User: The target is a DUF3293 domain-containing protein from an unclassified Nitrosospira, possibly a single domain of it.

Target sequence: MAKSEVSDDLIAAYRAAAYRIKPGLEPGCDAIILRVGHYSEPLSRLFAASGHQCAAFITACNPFSMPQSDEQNVAASARLYDKLNRQLGNAGRIREGEGCDPAGAWPGEKSFLALGLDLETSRALGGEFGQNAIVWADADAIPRLVLLR

Starting minibinder: SEKDYLRRQIINYFQLPFKYRKKMSKKQWKRLIEVMQKINAYEGLSARFLRKYASLMKRLADAAKARDSREISRTLRELEDLYREIKAEAERQ

Computed backbone of the complex, before any changes:
């Protein structure tokens, strides 16, 4: 029966993924790898250095985990970036990332880390781009999987 | 609308092959991802095309659940045929 609900296997895949944040341009802005449920010392240091106390890791790729063309994913990523930039008012609060399947069965998904984006706004943006889930961390720097469906 | 219903069904049926993705060959899985990327590039599919797409995704889901590799391959070929039909129709317009 076609009830809209994210399957346990998809949720397990999201929890197992590596949420990679690319190095920033500034000194000391090293790459960060986030894992759901695991304290991230580099994210905690980023919070301390920036003064922000939360962050969202969001993709616009492959809504509902339905494969889209690369061209569609590039266009959606550009729209997400524009919305984040307008919402945050400072492009320095946005870092590029990639969600990675550890088994390599799924292509990497271009993503963004948004510093200081609260949970409610993060949920709304993820929903706008048809995502089943987002990753969000509060000040404890422990990323959480937030289901949107 | 019928189109919205069909799109939701296609999404739901994909979750089942994903559950059994390790029981498909890597080649079969890659074929599935690639053909879906091609079909999903078309945003204005007719109800006729969406009905066929949904039907094939259901067959694929059933085949994956049954671990029926020959039926998986047969269904993938029909999905690829559907893409070619969609492309040909779009080019005539």
């Amino acid at each position: 029966m076609a009830k809209s609900e994210v399957s346990d296997d998809l949720i397990a895949a999201y929890r197992a993924a590596a949420y990679r944040i690319k190095p920033g341009l500034e000194p000391g802005c090293d790459a960060i790898i986030l894992r759901v449920g695991h304290y991230s010392e580099p994210l905690s240091r980023l919070f301390a250095a920036s003064g922000h106390q939360c962050a969202a890791f969001i993709t616009a790729c492959n809504p509902f985990s339905m494969p889209q063309s690369d061209e569609q994913n590039v266009a959606a990523s550009a729209r997400l970036y524009d919305k984040l930039n307008r919402q945050l008012g400072n492009a320095g609060r946005i870092r590029e990332g990639e969600g990675c399947d550890p088994a390599g069965a799924w292509p990497g998904e271009k993503s963004f880390l948004a510093l200081g984006l609260d949970l409610e706004t993060s949920r709304a943006l993820g929903g706008e781009f048809g995502q089943n889930a987002i990753v969000w961390a509060d000040a404890d720097a422990i990323p959480r999987l937030v289901l949107l469906r | 609308s019928e189109k919205d219903y069909l799109r939701r069904q296609i999404i739901n049926y994909f979750q089942l092959p994903f559950k059994y993705r390790k029981k498909m060959s890597k080649k079969q899985w890659k074929r599935l991802i690639e053909v879906m990327q091609k079909i999903n590039a078309y945003e204005g599919l007719s109800a006729r095309f969406l009905r066929k797409y949904a039907s094939l995704m259901k067959r694929l889901a059933d085949a994956a659940k049954a671990r029926d590799s020959r039926e998986i391959s047969r269904t993938l070929r029909e999905l690829e045929d559907l893409y070619r039909e969609i492309k040909a129709e779009a080019e005539r317009q």

Where do they meet?

Model: Binder helix 1 lies against target E5, S7, D9, L10 and A13. Helices 1 and 2 share the target loop from F64 to Q68 and reach target W106. All structures and outcomes here are computed predictions, untested by experiment. Each variant edits the parent, meaning the best binder so far.

User: What happens with I to Y at position 10 and W to M at position 29?

Model: The variant scores below the parent. Binder I10 only grazes target M66, but W29 hydrogen-bonds to the backbone of target A105 and rests against target W106. Methionine cannot donate that bond, a possible cause, though the variant has no reliable placement to inspect.

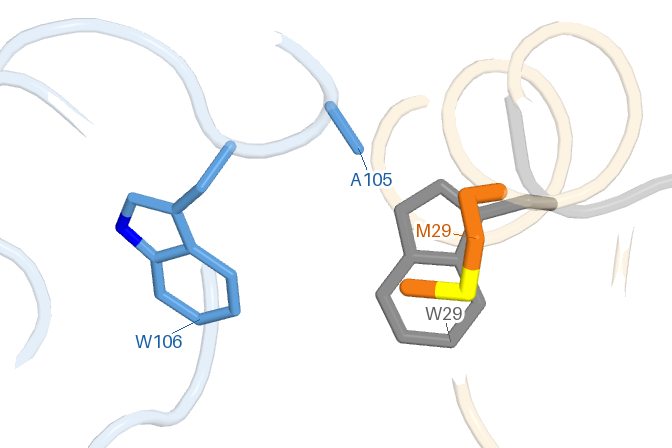
W to M at position 29 near target A105 and W106, with the old side chain gray, the new orange and target residues blue. These views use one predicted model apiece and draw its polar contacts as dashes; a bond that most other predictions lack is treated as absent in the text.

User: And I to L at position 11, I to M at 33, N to L at 40 and A to L at 41?

Model: Predicted binding is much weaker, with no dependable pose. In the parent, I11 meets target F64 and M66, I33 meets target P67 and W106, and A41 brushes target Q72. Binder N40 hydrogen-bonds to target P67's backbone, which a leucine side chain cannot do, but no edit is isolated.

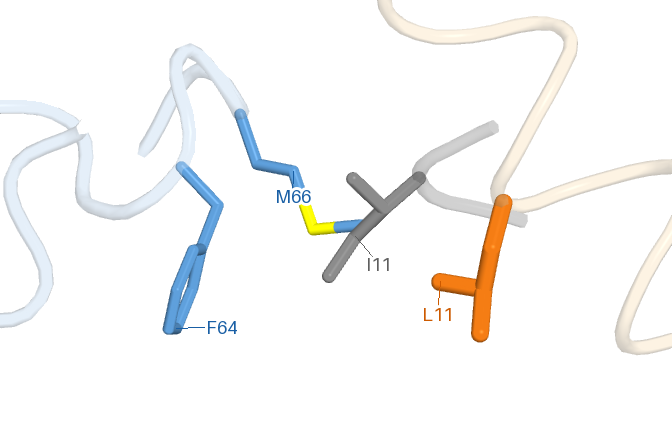
I to L at position 11 beside target F64 and M66.

User: What about I to V at position 11, F to T at 14, Q to K at 15 and F to V at 18?

Model: Computed binding goes down sharply, and placement becomes uncertain. Binder F14 covers target M66, P67 and W106, while F18 covers target D9, L10 and A13. Smaller side chains probably leave gaps, and lysine may not reproduce binder Q15's bonds to the target backbone at E5 and S7.

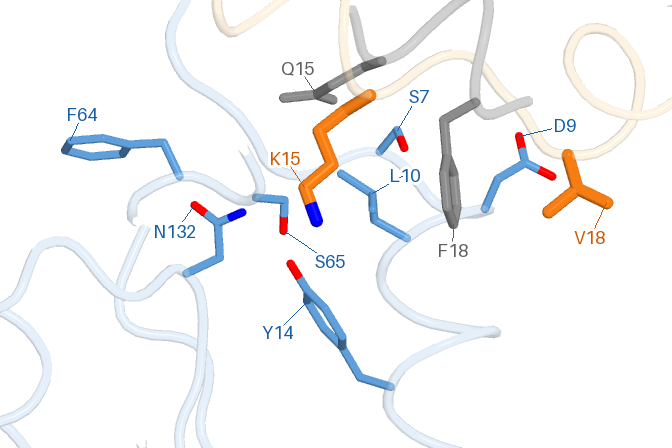
Q to K at position 15 and F to V at 18, overlaid on the parent's pose near target S7, D9 and L10.

User: How about N to Q at position 12, M to V at 36, N to L at 40 and E to D at 43?

Model: This is far inferior by the score, and its docking is unresolved. Binder N12 and E43 hardly engage the target. Likelier causes are the shorter reach of valine, where binder M36 lies against target M66 and P67, and losing N40's amide.

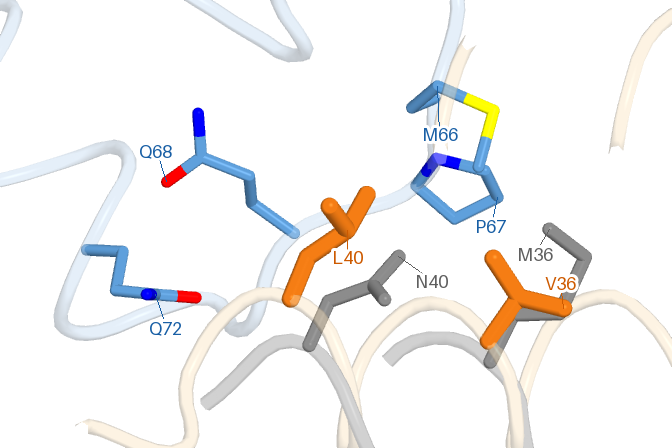
N to L at position 40 and M to V at 36, overlaid on the parent's pose near target M66, P67 and Q72.

User: Take D to E at position 4, Q to E at 9, N to K at 12 and F to Y at 14.

Model: The set is predicted to be very damaging, leaving no trustworthy pose. Of these binder residues, only F14 has steady target contacts. An added hydroxyl may suit its nonpolar surroundings poorly, though the charge changes could also matter.

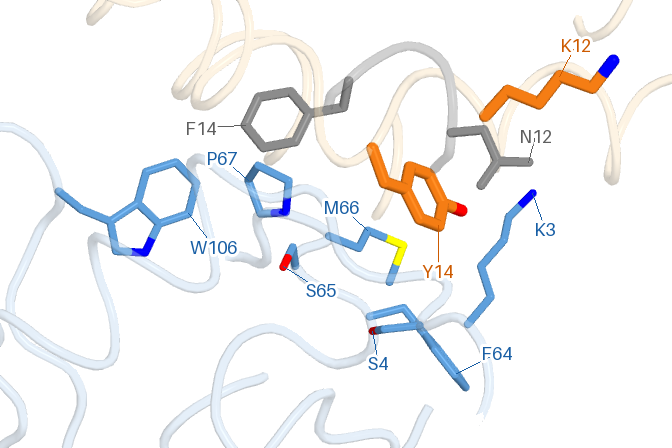
F to Y at position 14 and N to K at 12, with target S4, M66, P67 and W106.

User: What do I to P at position 11 and N to S at 12 do?

Model: They score far below the parent, without a convincing placement. Proline lacks the backbone NH a helix needs, so it may distort helix 1 just where binder I11 meets target F64 and M66.

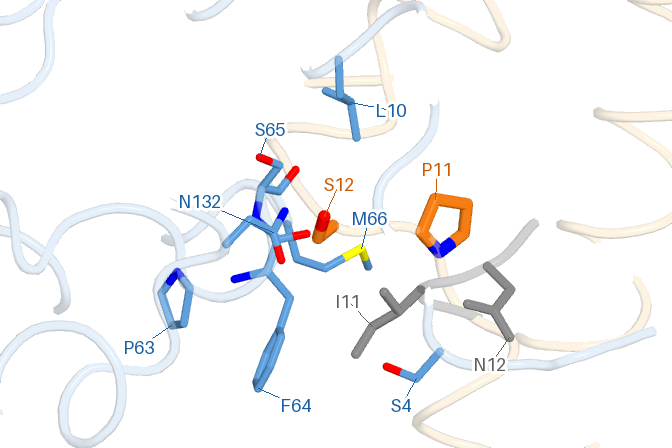
N to S at position 12 and I to P at 11, overlaid on the parent's pose near target S4, F64 and M66.

User: And F to M at position 18 with I to E at 33?

Model: Predicted binding is far weaker, and the complex is uncertain. The binder loses a broad ring against target L10 and A13, and gains a charge where I33 meets nonpolar target P67 and W106. Either could be costly.

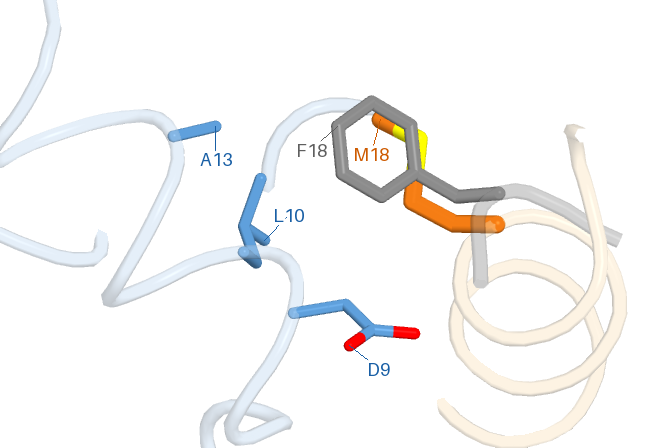
F to M at position 18 beside target D9, L10 and A13.

User: What about F to K at position 14, F to Y at 18, K to E at 19 and I to F at 33?

Model: Computed binding goes down, with no reliable pose. Binder K19 lies against target D9, where glutamate would plausibly be repelled. The other edits put charge, a hydroxyl or bulk into hydrophobic contacts, so the cause stays open.

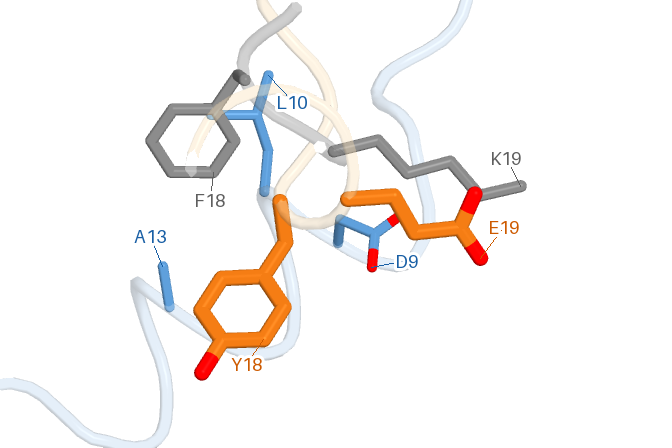
F to Y at position 18 and K to E at 19, overlaid on the parent's pose near target D9, L10 and A13.

User: How do I to E at position 11, M to E at 36, Q to V at 37 and E to D at 43 fare?

Model: They are far inferior by the score, and docking is unclear. Glutamates replace hydrophobic side chains around target M66, where burying charge is probably expensive. Valine also cannot make binder Q37's hydrogen bond to target Q68's backbone.

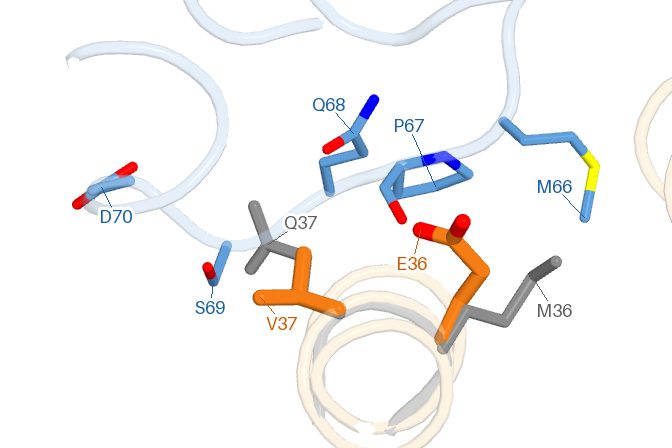
Q to V at position 37 and M to E at 36, overlaid on the parent's pose near target M66, P67 and Q68.

User: What does R to D at position 8 do?

Model: It scores above the parent and is carried forward. Neither side chain holds a steady target contact. Target K3 is nearby, so swapping positive charge for negative may help at a distance.

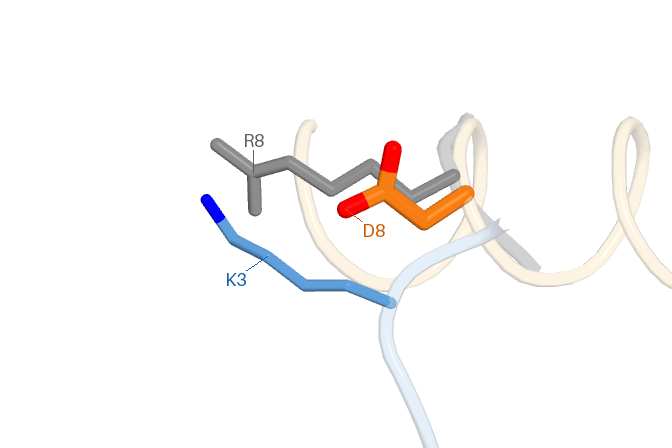
R to D at position 8 near target K3.

User: And P to A at position 17 with K to R at 52?

Model: Predicted binding is much stronger, making this the parent. Neither position engages the target before or after, but binder F18 gains contact with target W106. Removing proline may let helix 1 settle better, although the edit in helix 3 could contribute.

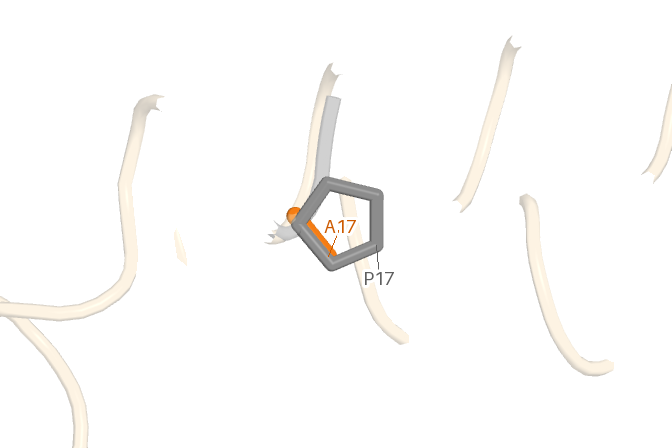
P to A at position 17, with no target residue close enough to draw.

User: What about F to L at position 14?

Model: Computed binding goes down steeply. Leucine still meets target M66 and P67, yet binder I11 and N12 lose target S4, and Q15 loses its bond to target E5's backbone. The ring apparently helps seat the helix in a way hydrophobicity alone does not.

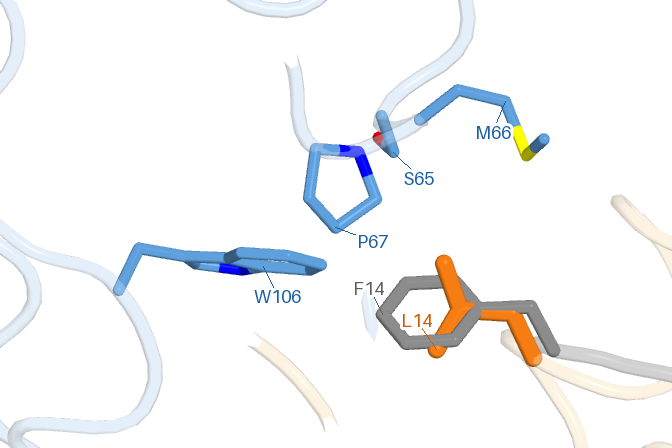
F to L at position 14 beside target M66, P67 and W106.

User: Take D to R at position 8, N to K at 12, F to Y at 14 and T to V at 75.

Model: The variant is inferior by the score. Tyrosine keeps target M66 and P67, and position 75 stays off the interface. Binder D8's light touch on target K3 and S4 disappears, as do I11's and N12's contacts with target S4 and Q15's bonds to target E5 and S7. Added positive charge may repel the target's N-terminal segment, though the hydroxyl could share responsibility.

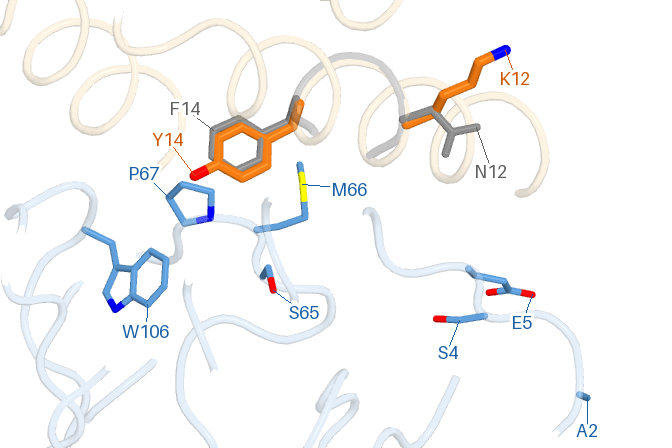
F to Y at position 14 and N to K at 12, with target S4, E5, M66 and P67.

User: How about R to K at position 21 and Q to L at 37?

Model: The pair is predicted to be severely damaging, with no dependable placement. Binder R21 only skims target A105, whereas Q37 lies along target P67 and Q68 and bonds to the latter's backbone. Losing that amide seems the likelier cause.

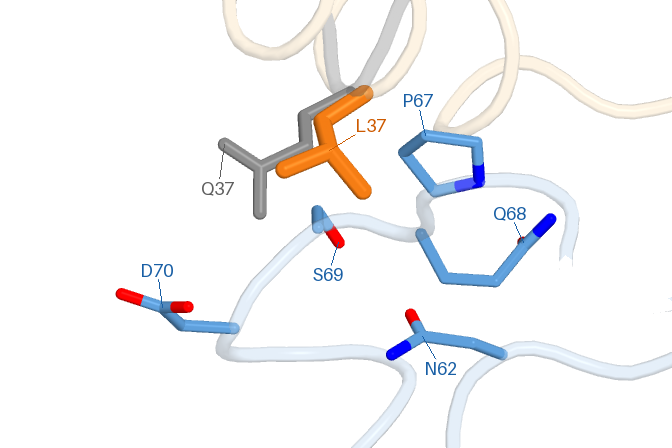
Q to L at position 37, overlaid on the parent's pose near target P67 and Q68.

User: And D to K at position 8 with F to Q at 14?

Model: Predicted binding is much weaker, and the pose is unresolved. Lysine brings like charge near target K3, and polar glutamine replaces the ring against target M66 and P67. Both fit the earlier trends.

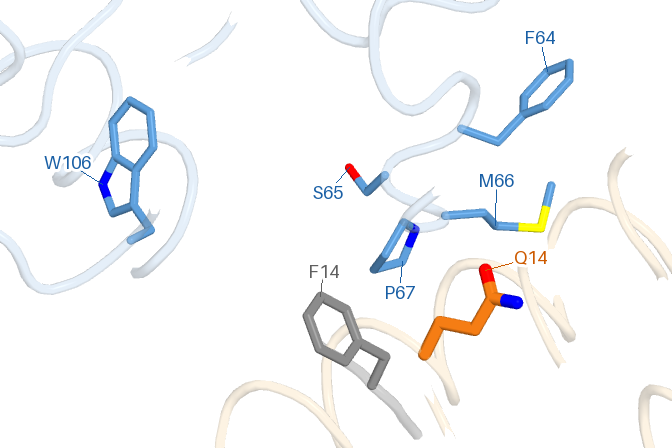
F to Q at position 14 beside target M66, P67 and W106.

User: What about R to Q at position 7, I to L at 10, K to R at 23 and A to S at 41?

Model: This is superior by the score and becomes the parent. Binder positions 7 and 23 remain without steady contacts, 10 still grazes target M66, and 41 still brushes target S69 and Q72. Binder Q15 even loses its hydrogen bonds to target S7, so the contacts do not explain the gain.

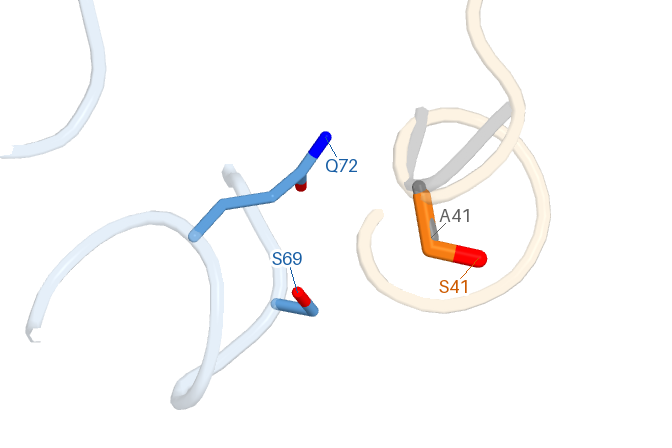
A to S at position 41 beside target S69 and Q72.

User: What does N to H at position 12 do?

Model: It is predicted to be tolerated, scoring about level, so the parent stays. Both side chains only skim target S4, which may explain the indifference.

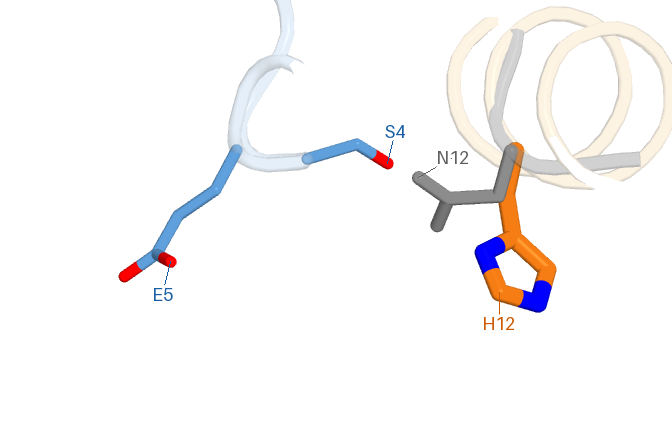
N to H at position 12 near target S4 and E5.

User: Which design is best overall?

Model: It carries Q7, D8, L10, A17, R23, S41 and R52, scores far above the start, and has a confidently predicted interface.

Final sequence: SEKDYLQDQLINYFQLAFKYRKRMSKKQWKRLIEVMQKINSYEGLSARFLRRYASLMKRLADAAKARDSREISRTLRELEDLYREIKAEAERQ

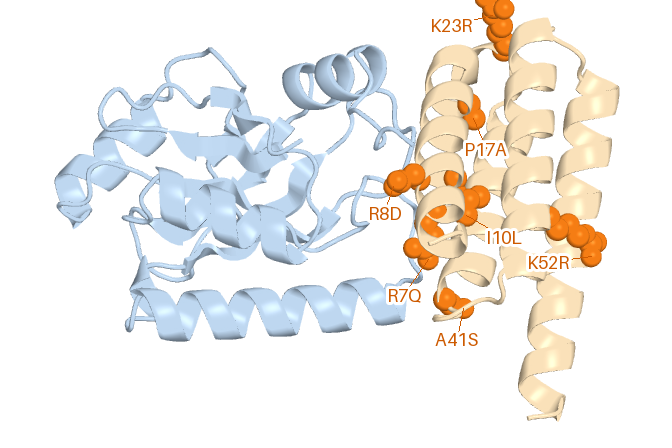
The final complex, with the target pale blue, the binder pale orange and side chains differing from the start as orange spheres.

User: So what does this target want from a binder?

Model: The predictions favor hydrophobic side chains around target F64, M66 and P67, supplied by binder I11, F14, I33 and M36. Phenylalanine at 14 has the most direct support, since even leucine alone is predicted to be very damaging. Binder F18 spans target L10, A13 and W106, with K19 beside target D9.

They also favor hydrogen bonds to exposed target backbone: binder Q15 to target E5, W29 to A105, Q37 to Q68 and N40 to P67. These residues change only in groups, so their individual worth is inferred.

The computed gains come from outside this core, including aspartate at binder position 8 and a variant without proline at 17. The predictions argue against proline in helix 1, positive charge near target K3, charged or smaller side chains in the hydrophobic patch, and nonpolar replacements for the bonding amides.